# Designing a nanobody against DegU

Target, the transcriptional regulatory protein DegU from Bifidobacterium bohemicum (possibly one domain): MRTPQLIAAIHSVAQGDAILTPRVTRQVIERGVPRALPAAQREHIRALFSTLSPREADIARLIADGLSNAEIADRLVIQQASVRRNVSRILAKLGLRDRVQIAVEWYRSGM

Starting nanobody, numbered sequentially rather than by an antibody scheme: QVQLAESGGGLVQAGGSLRLSCAASGRTDSLRFMGWFRQAPGKERDFVAGIFLGDGSTYYADSVKGRFTITRDNYKNTLYLQMDSLKPEDTAVYYCKGQLKRDNPNIADSVWGQGTLVTVSS

Here is the predicted structure of the unmutated complex.
């Protein structure tokens, strides 16, 4: 995936309008983050993910699997508004700016 | 397998204190994180406090900072939550969570206890 397409994909995923597949997610990680994290940093990120509620953890996993808000809502049998609220809570708990960072940190931590 | 058993819940007046215990048994060397979550009627289960077993780092929800203290007895594999200055808003079922070490990226494994009820009356 080339850089302009990657930027467009990030924007689409951040809005919840596109699917972020495992392959695309790996490409985002390789282009947008340092390759190697020390073991201590990975464990800290994993600890932050462990503070998520069960619903938030499910949503974070589905985001990392590349599902859109509509697909997450359908999968969990909840309203899209509920998905958006949970994404906001996840971002706040993890100190992240957008949903793409949720997927990036999920993969970087080895979740 | 890891099993978690909570105890110490009950009825307490506002301003009072209570200590919850979570005894871990089984393959406890597989745990990397332990914590407490709570669920009030009609609400989602939400984070209260946790401890990372690697370096002992503790984490607290803003709503309980300064009032709750999480500790772990490494020899007994028991997690404690000391709850002081309790408020009616703290009324919930409290669940112990264990996060397992995971080498397989396909599954993030967590284990939960069955919960212990804490009721704080005014």
């Amino acid at each position: 995936m080339r850089t302009p397409q990657l930027i467009a994909a990030i924007h689409s995923v951040a809005q919840g309008d596109a699917i972020l597949t495992p392959r695309v997610t790996r490409q985002v990680i390789e282009r947008g983050v340092p390759r190697a994290l020390p073991a201590a940093q990975r464990e800290h990120i994993r600890a932050l993910f462990s503070t998520l509620s069960p619903r938030e953890a499910d949503i974070a996993r589905l985001i990392a699997d590349g599902l859109s808000n509509a697909e997450i809502a359908d999968r969990l049998v909840i309203q899209q508004a509920s998905v958006r609220r949970n994404v906001s809570r996840i971002l706040a708990k993890l100190g992240l700016r957008d949903r793409v960072q949720i997927a990036v940190e999920w993969y970087r931590s080895g979740m | 397998q890891v099993q978690l058993a909570e105890s110490g819940g009950g009825l307490v007046q506002a301003g009072g204190s209570l200590r919850l215990s979570c005894a871990a048994s089984g393959r406890t060397d597989s745990l990397r994180f332990m914590g407490w979550f709570r669920q009030a009627p009609g609400k989602e289960r939400d984070f209260v406090a946790g401890i990372f077993l690697g370096d002992g780092s503790t984490y607290y929800a803003d709503s309980v900072k300064g009032r709750f203290t999480i500790t772990r007895d490494n020899y007994k594999n028991t997690l404690y939550l000391q709850m002081d200055s309790l408020k009616p808003e703290d009324t919930a079922v409290y669940y112990c969570k264990g996060q397992l070490k995971r080498d397989n990226p396909n599954i993030a494994d967590s284990v939960w206890g069955q919960g212990t009820l804490v009721t704080v009356s005014s």

All structures and outcomes here are computed predictions, untested by experiment.

## Candidate 1: p.Arg32Gly/p.Tyr59Leu/p.Arg102Val

Binder Tyr59 lies against target His44, Ala47 and Leu48, Arg32 grazes target Arg46, and Arg102 has no stable contact. What follows from shrinking all three?

Result: The candidate ranks far worse than the starting design, which remains the running best. No reliable binding arrangement emerges. Lost aromatic packing may be responsible, but the mutations cannot be separated.

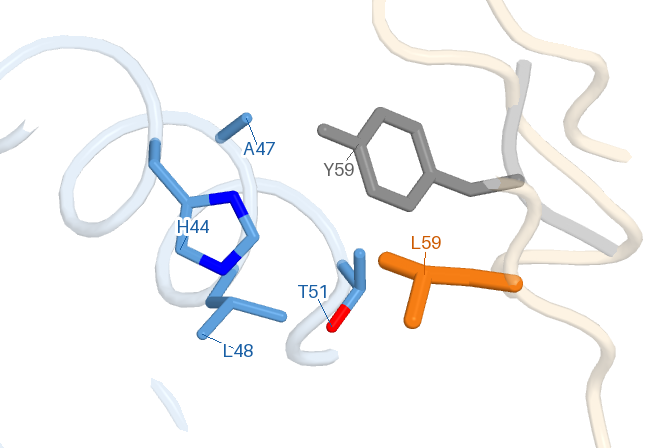
Binder p.Tyr59Leu (old side chain gray, new orange) with target His44, Ala47, Leu48 and Thr51 (blue). Only one of the repeated predictions is pictured each time, with dashes for its possible hydrogen bonds; only those that persist from model to model count as bonds in the text.

## Candidate 2: p.Phe52Tyr/p.Gln99Ser/p.Lys101Asn

Binder Phe52 rests on target Glu43 and Ala47, Gln99 brushes target Ser50, and Lys101 lacks a steady partner. How do tyrosine, serine and asparagine compare?

Result: Together they are predicted to improve binding and are carried forward. Tyr52 keeps the packing and hydrogen-bonds to target Glu43, which also gains a salt bridge with binder Arg32. Ser99 hydrogen-bonds to target Ser50, while Asn101 stays unengaged. The added polar contacts probably contribute.

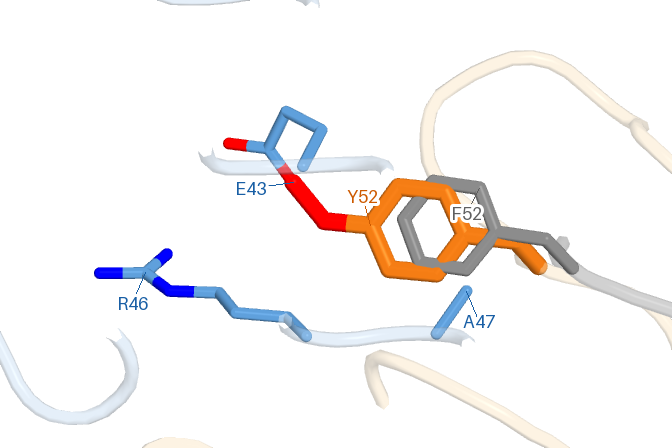
Binder p.Phe52Tyr with target Glu43, Arg46 and Ala47.

## Candidate 3: p.Arg32Tyr

Binder Arg32, in CDR1, now forms a salt bridge with target Glu43. What happens when an uncharged ring replaces it?

Result: This candidate ranks better and becomes the running best. Tyr32 packs against target Arg46. A flat ring may suit that arginine better than another positive charge, outweighing the lost salt bridge.

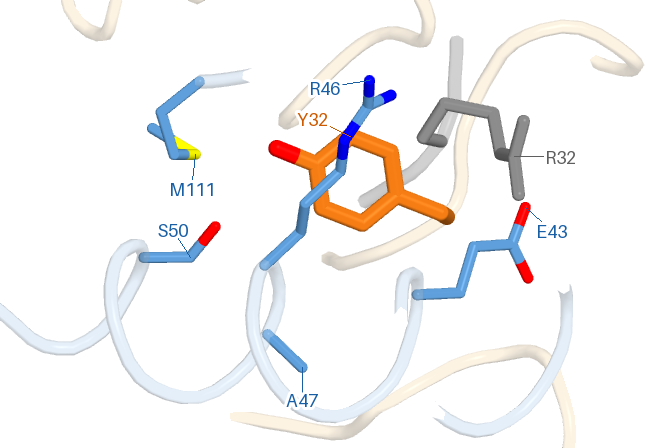
Binder p.Arg32Tyr with target Glu43, Arg46 and Ser50.

## Candidate 4: p.Phe33Lys/p.Tyr52Arg

Binder Phe33 covers target Ala47, Ser50 and Thr51. Tyr52 touches target Glu43, His44 and Ala47, hydrogen-bonding to the glutamate. How do two positive side chains fare here?

Result: The pair is predicted to be strongly deleterious, and the nanobody cannot be placed with confidence. Flexible, charged chains probably cover the surface around target Ala47 poorly.

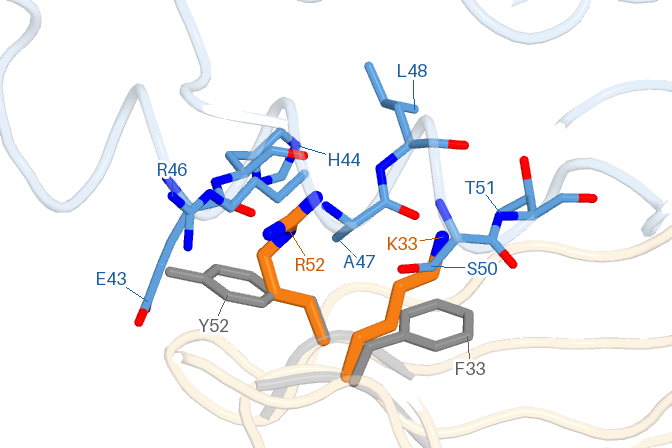
Binder p.Phe33Lys/p.Tyr52Arg, overlaid, with target Glu43, Ala47 and Ser50.

## Candidate 5: p.Asp55Gly/p.Pro105Ala

Binder Asp55 skims target His44, and Pro105 lightly touches target Arg46, Gly110 and Met111. What do glycine and alanine change?

Result: The candidate greatly underperforms in silico, yielding no convincing complex. The old contacts do not explain this, though both mutations could loosen their loops.

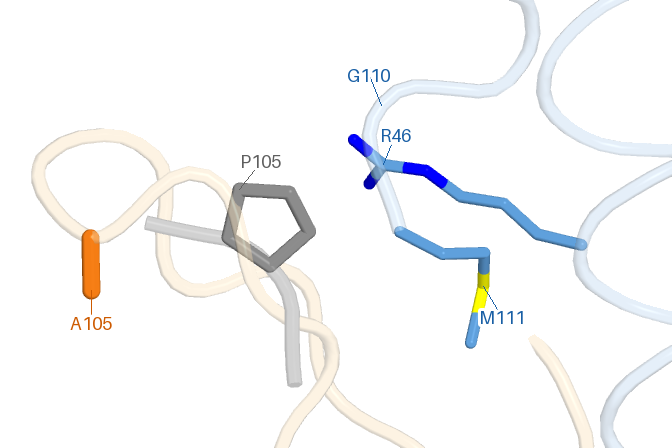
Binder p.Pro105Ala, overlaid, with target Arg46, Gly110 and Met111.

## Candidate 6: p.Phe33Tyr/p.Arg102Asn

Binder Phe33 sits on target Ala47, Ser50 and Thr51, while Arg102 grazes target Arg46. What if the ring gains a hydroxyl and the arginine becomes asparagine?

Result: These mutations are predicted to impair binding severely. The nanobody docks differently, with Tyr33 hydrogen-bonding to target His44 and packing against it and Ala47. Asn102 has no lasting contact. The hydroxyl may fit the original site poorly, although it is not tested alone.

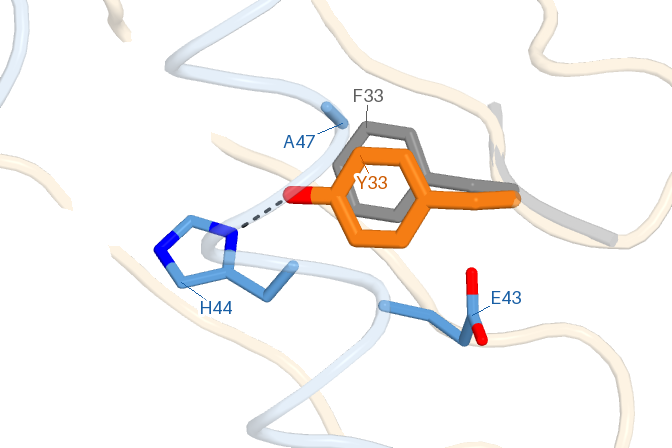
Binder p.Phe33Tyr, overlaid, with target Glu43, His44 and Ala47.

## Candidate 7: p.Tyr32Ser

Binder Tyr32 leans on target Arg46. How does serine, a hydroxyl without the ring, compare?

Result: It ranks worse. Ser32 finds no steady partner, and the nanobody shifts, bringing its Tyr59 against target His44. This suggests that the ring's reach and surface matter at position 32.

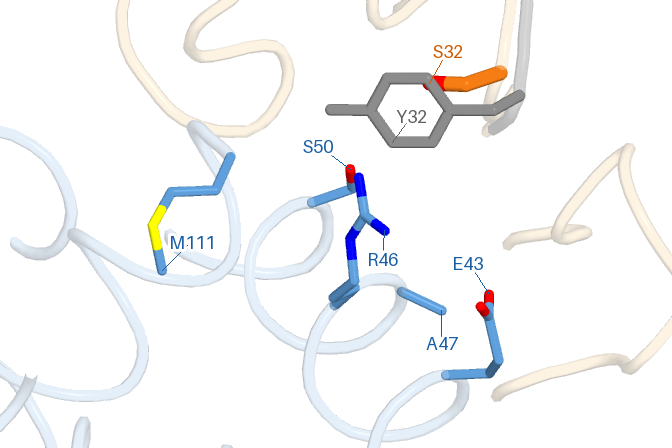
Binder p.Tyr32Ser with target Glu43, Arg46 and Ser50.

## Candidate 8: p.Tyr52Leu/p.Asn106Leu

Binder Tyr52 hydrogen-bonds to target Glu43 and packs against it, His44 and Ala47. Asn106 shares a backbone hydrogen bond with target Met111. What does leucine at both positions do?

Result: The pair is predicted to boost binding and enters the running best. Leu52 packs only against target Glu43, and Leu106 has no stable contact. Binder Tyr59 gains packing against target His44, while Phe33 loses target Thr51. Tyr59 may now sit better, but the contacts do not clearly explain the gain.

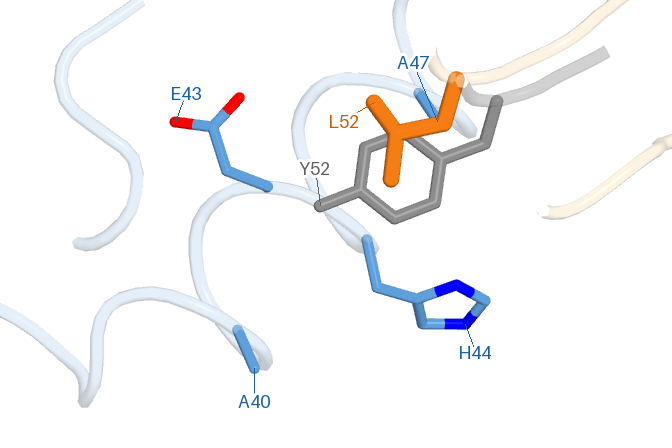
Binder p.Tyr52Leu with target Ala40, Glu43, His44 and Ala47.

## Candidate 9: p.Phe33Gly

Binder Phe33, in CDR1, now rests on target Ala47 and Ser50. What is the effect of removing its side chain?

Result: The mutation is predicted to diminish binding sharply, leaving no dependable docking. The ring likely supplies central packing, and glycine may also make the backbone too mobile.

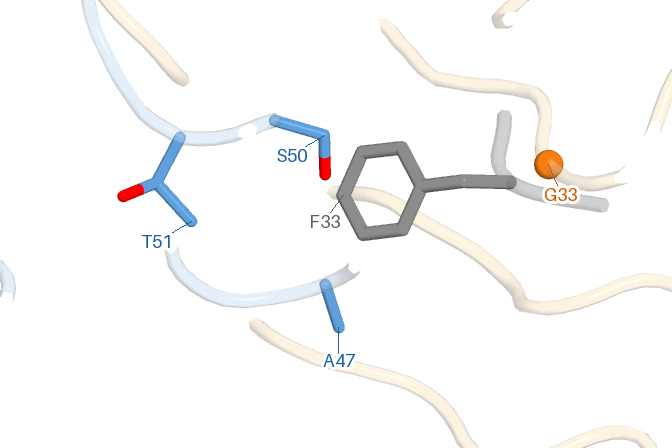
Binder p.Phe33Gly with target Ala47, Ser50 and Thr51.

## Candidate 10: p.Tyr59Asp/p.Asn101Lys

Binder Tyr59 spans target His44, Ala47 and Leu48, hydrogen-bonding to the histidine. Asn101 now hydrogen-bonds to target Arg46. How do charged replacements rank?

Result: They rank far worse, and the nanobody's placement becomes uncertain. Aspartate probably suits the nonpolar patch poorly, and lysine may repel target Arg46.

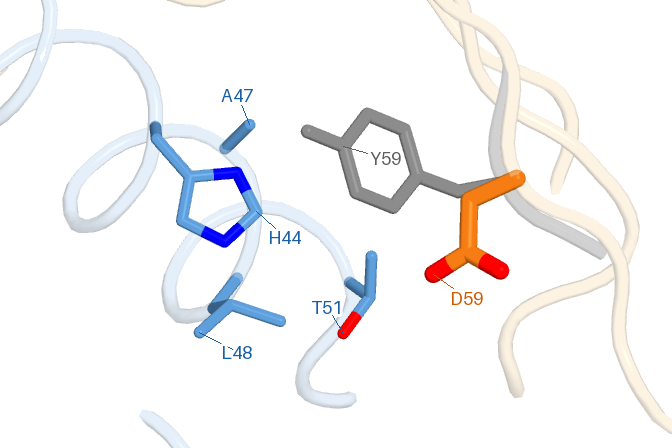
Binder p.Tyr59Asp with target His44, Ala47 and Leu48.

## Candidate 11: p.Tyr59His/p.Ser99Asp

Binder Tyr59 covers target His44, Ala47 and Leu48, and Ser99 hydrogen-bonds to target Ser50. What comes of a smaller ring and an acid?

Result: This candidate underperforms in silico by a wide margin. His59 touches target Ala47 and Thr51, and Asp99 keeps the bond to target Ser50. Binder Tyr32 also bonds to that serine, and Glu44 meets target Arg55. These additions may not offset the lost contact with target His44 and Leu48, or the cost of the new charge.

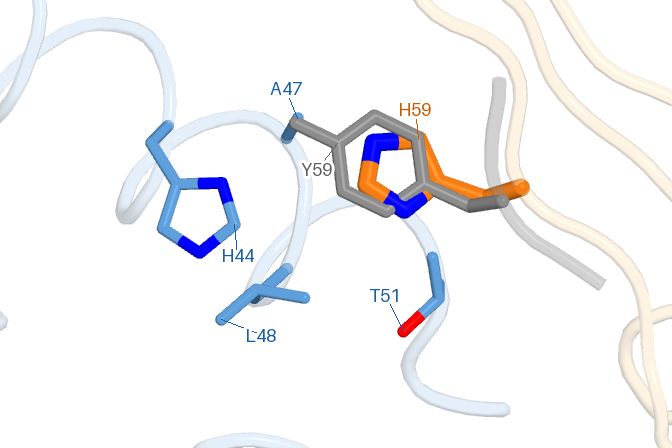
Binder p.Tyr59His with target His44, Ala47, Leu48 and Thr51.

## Candidate 12: p.Tyr59Arg

Binder Tyr59, in CDR2, combines packing along the target helix with a hydrogen bond to its His44. How does arginine perform there?

Result: It is predicted to impair binding. Arg59 retains only target Leu48, although binder Ala108 gains contact with target Met111. Arginine's long chain seems to replace just part of the ring's packing.

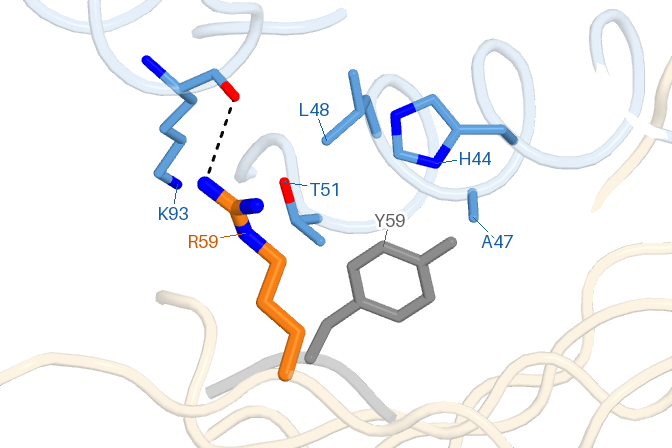
Binder p.Tyr59Arg with target His44, Leu48 and Lys93.

## Candidate 13: p.Lys97Ile

Binder Lys97, in CDR3, hydrogen-bonds to the backbone of target Ser50. What happens with a branched, nonpolar residue?

Result: The candidate ranks far worse and has no trustworthy bound position. Isoleucine's side chain cannot donate a hydrogen bond, so an anchor is probably lost.

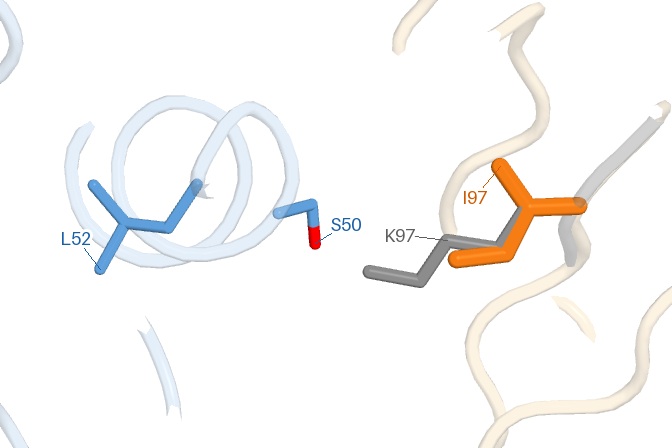
Binder p.Lys97Ile, overlaid, with target Ser50 and Leu52.

## Candidate 14: p.Tyr32Asn/p.Asn101Lys

Target Arg46 receives packing from binder Tyr32 and a hydrogen bond involving binder Asn101. How do asparagine and lysine serve in their places?

Result: They are predicted to diminish binding greatly. The nanobody shifts, Asn32 only brushes target Glu43 and Arg46, and Lys101 holds no steady contact. Releasing that arginine from both partners is a plausible cause.

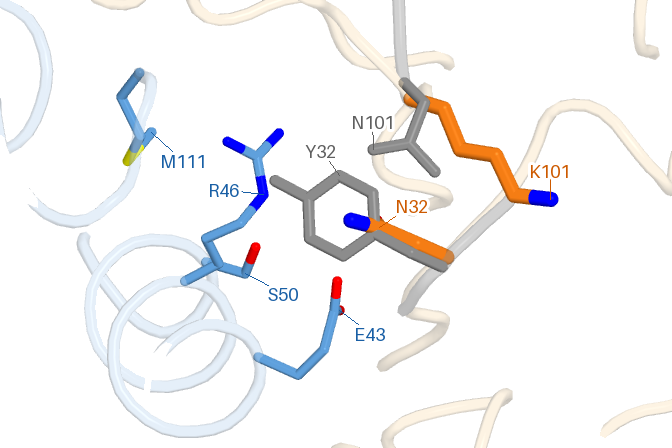
Binder p.Tyr32Asn/p.Asn101Lys with target Glu43, Arg46 and Met111.

## Candidate 15: p.Tyr32Arg/p.Phe33Lys/p.Tyr59Phe

Binder Tyr32 contacts target Arg46, Phe33 meets target Ala47 and Ser50, and Tyr59 spans target His44, Ala47 and Leu48. What if the first two turn positive and the third loses its hydroxyl?

Result: The combination is predicted to be highly deleterious, with no credible complex. Losing both CDR1 rings could account for this, so the worth of Tyr59's hydroxyl remains unknown.

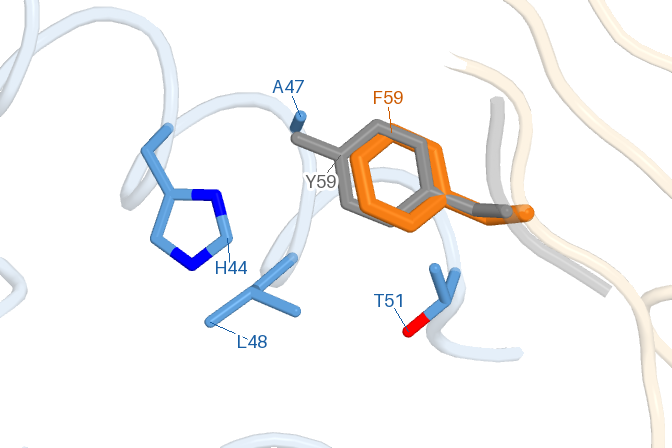
Binder p.Tyr59Phe with target His44, Ala47 and Leu48.

## Candidate 16: p.Phe33Tyr/p.Lys97Arg

Binder Phe33 lies over target Ala47 and Ser50, and Lys97 bonds to that serine's backbone. How do close chemical relatives fare?

Result: They rank far worse. In a different orientation, Tyr33 packs against target Ala92 and Gly95, hydrogen-bonding to the alanine's backbone. Arg97 touches target Leu48 and bonds to the backbone of target Leu94. The original site may lack room for one or both larger residues.

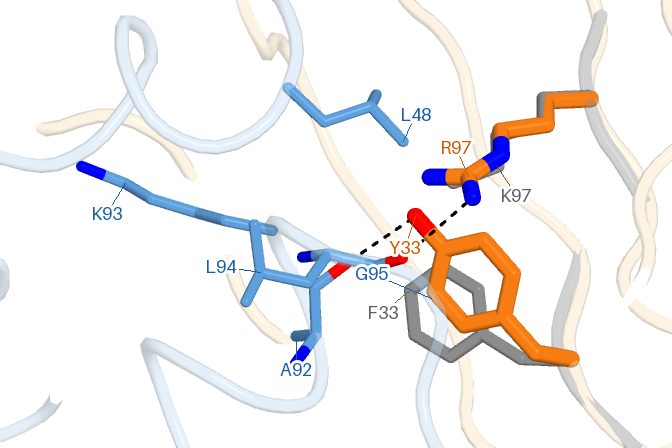
Binder p.Phe33Tyr/p.Lys97Arg, overlaid, with target Leu48, Ala92, Leu94 and Gly95.

## Candidate 17: p.Tyr59Asn/p.Ser99Gly/p.Asp109Asn

Binder Tyr59 and Ser99 hydrogen-bond to target His44 and Ser50 respectively, while Asp109 skims target Arg61. What follows from two smaller residues and a neutralized charge?

Result: The candidate heavily underperforms in silico, and no reliable docking is found. Losing both the ring and the serine hydroxyl is a likely reason, though no mutation is isolated.

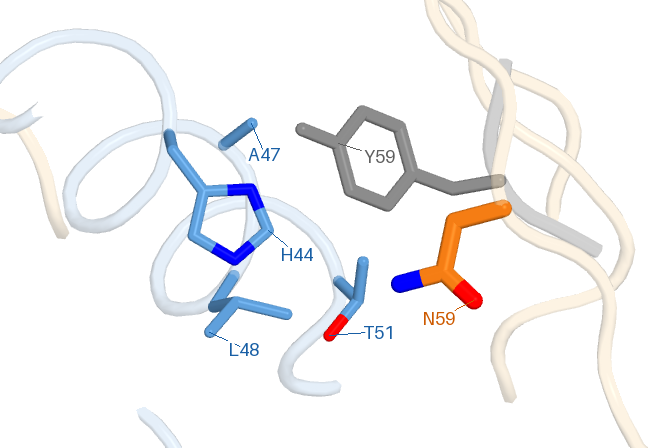
Binder p.Tyr59Asn with target His44, Ala47 and Leu48.

## Candidate 18: p.Leu52Trp/p.Tyr59Asn

Binder Leu52 touches target Glu43, and Tyr59 covers target His44, Ala47 and Leu48. What happens when the first grows and the second shrinks?

Result: The pair is predicted to impair binding greatly. The nanobody shifts, with Trp52 against target Leu91 and Ala92 and hydrogen-bonded to the backbone of target Leu96. Asn59 bonds to target Ser88 and touches Ala92. Added bulk, lost packing or both may dislodge CDR2.

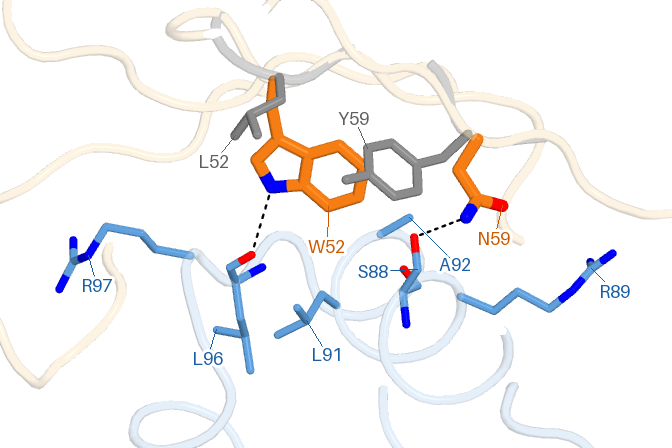
Binder p.Leu52Trp/p.Tyr59Asn, overlaid, with target Ser88, Leu91, Ala92 and Leu96.

## Overall best: p.Arg32Tyr/p.Phe52Leu/p.Gln99Ser/p.Lys101Asn/p.Asn106Leu

Candidate 8, which also carries the mutations of candidates 2 and 3, ranks far better than the start and has a confidently predicted interface.

Final sequence: QVQLAESGGGLVQAGGSLRLSCAASGRTDSLYFMGWFRQAPGKERDFVAGILLGDGSTYYADSVKGRFTITRDNYKNTLYLQMDSLKPEDTAVYYCKGSLNRDNPLIADSVWGQGTLVTVSS

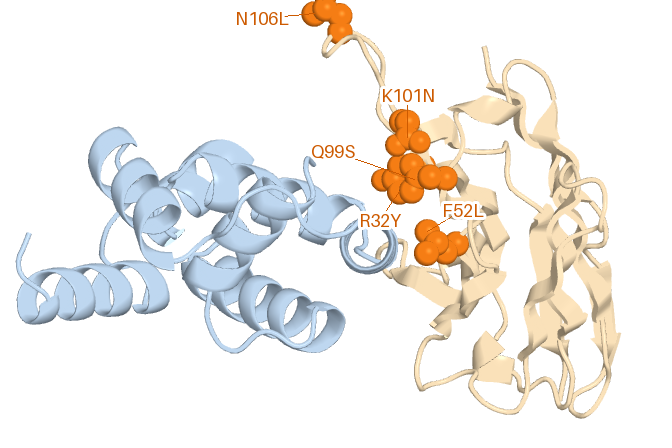
The final complex, with the target pale blue, the binder pale orange and mutated side chains as orange spheres.

## What the target wants

The predictions favor aromatic binder residues along the target helix: Tyr32 against target Arg46, Phe33 over target Ala47 and Ser50, and Tyr59 across target His44, Ala47 and Leu48. They also favor Lys97 bonding to the backbone of target Ser50. Single mutations support all four choices.

Binder Leu52, of moderate size, and the small hydrogen-bonding Ser99 and Asn101 are favored too, but the evidence comes only from combinations. The framework, never mutated, completes the modelled interface: Phe37 and Phe47 meet target Thr51, Arg45 and Trp112 meet target Pro54, and Glu44 and Asp46 form salt bridges with target Arg55 and Lys93.

The predictions argue against small or charged replacements for the three CDR rings, and against isoleucine at binder position 97. More tentatively, they disfavor Tyr33, Arg52, Trp52, Arg97 and Lys101 in the binder, and replacing its Asp55 and Pro105 together.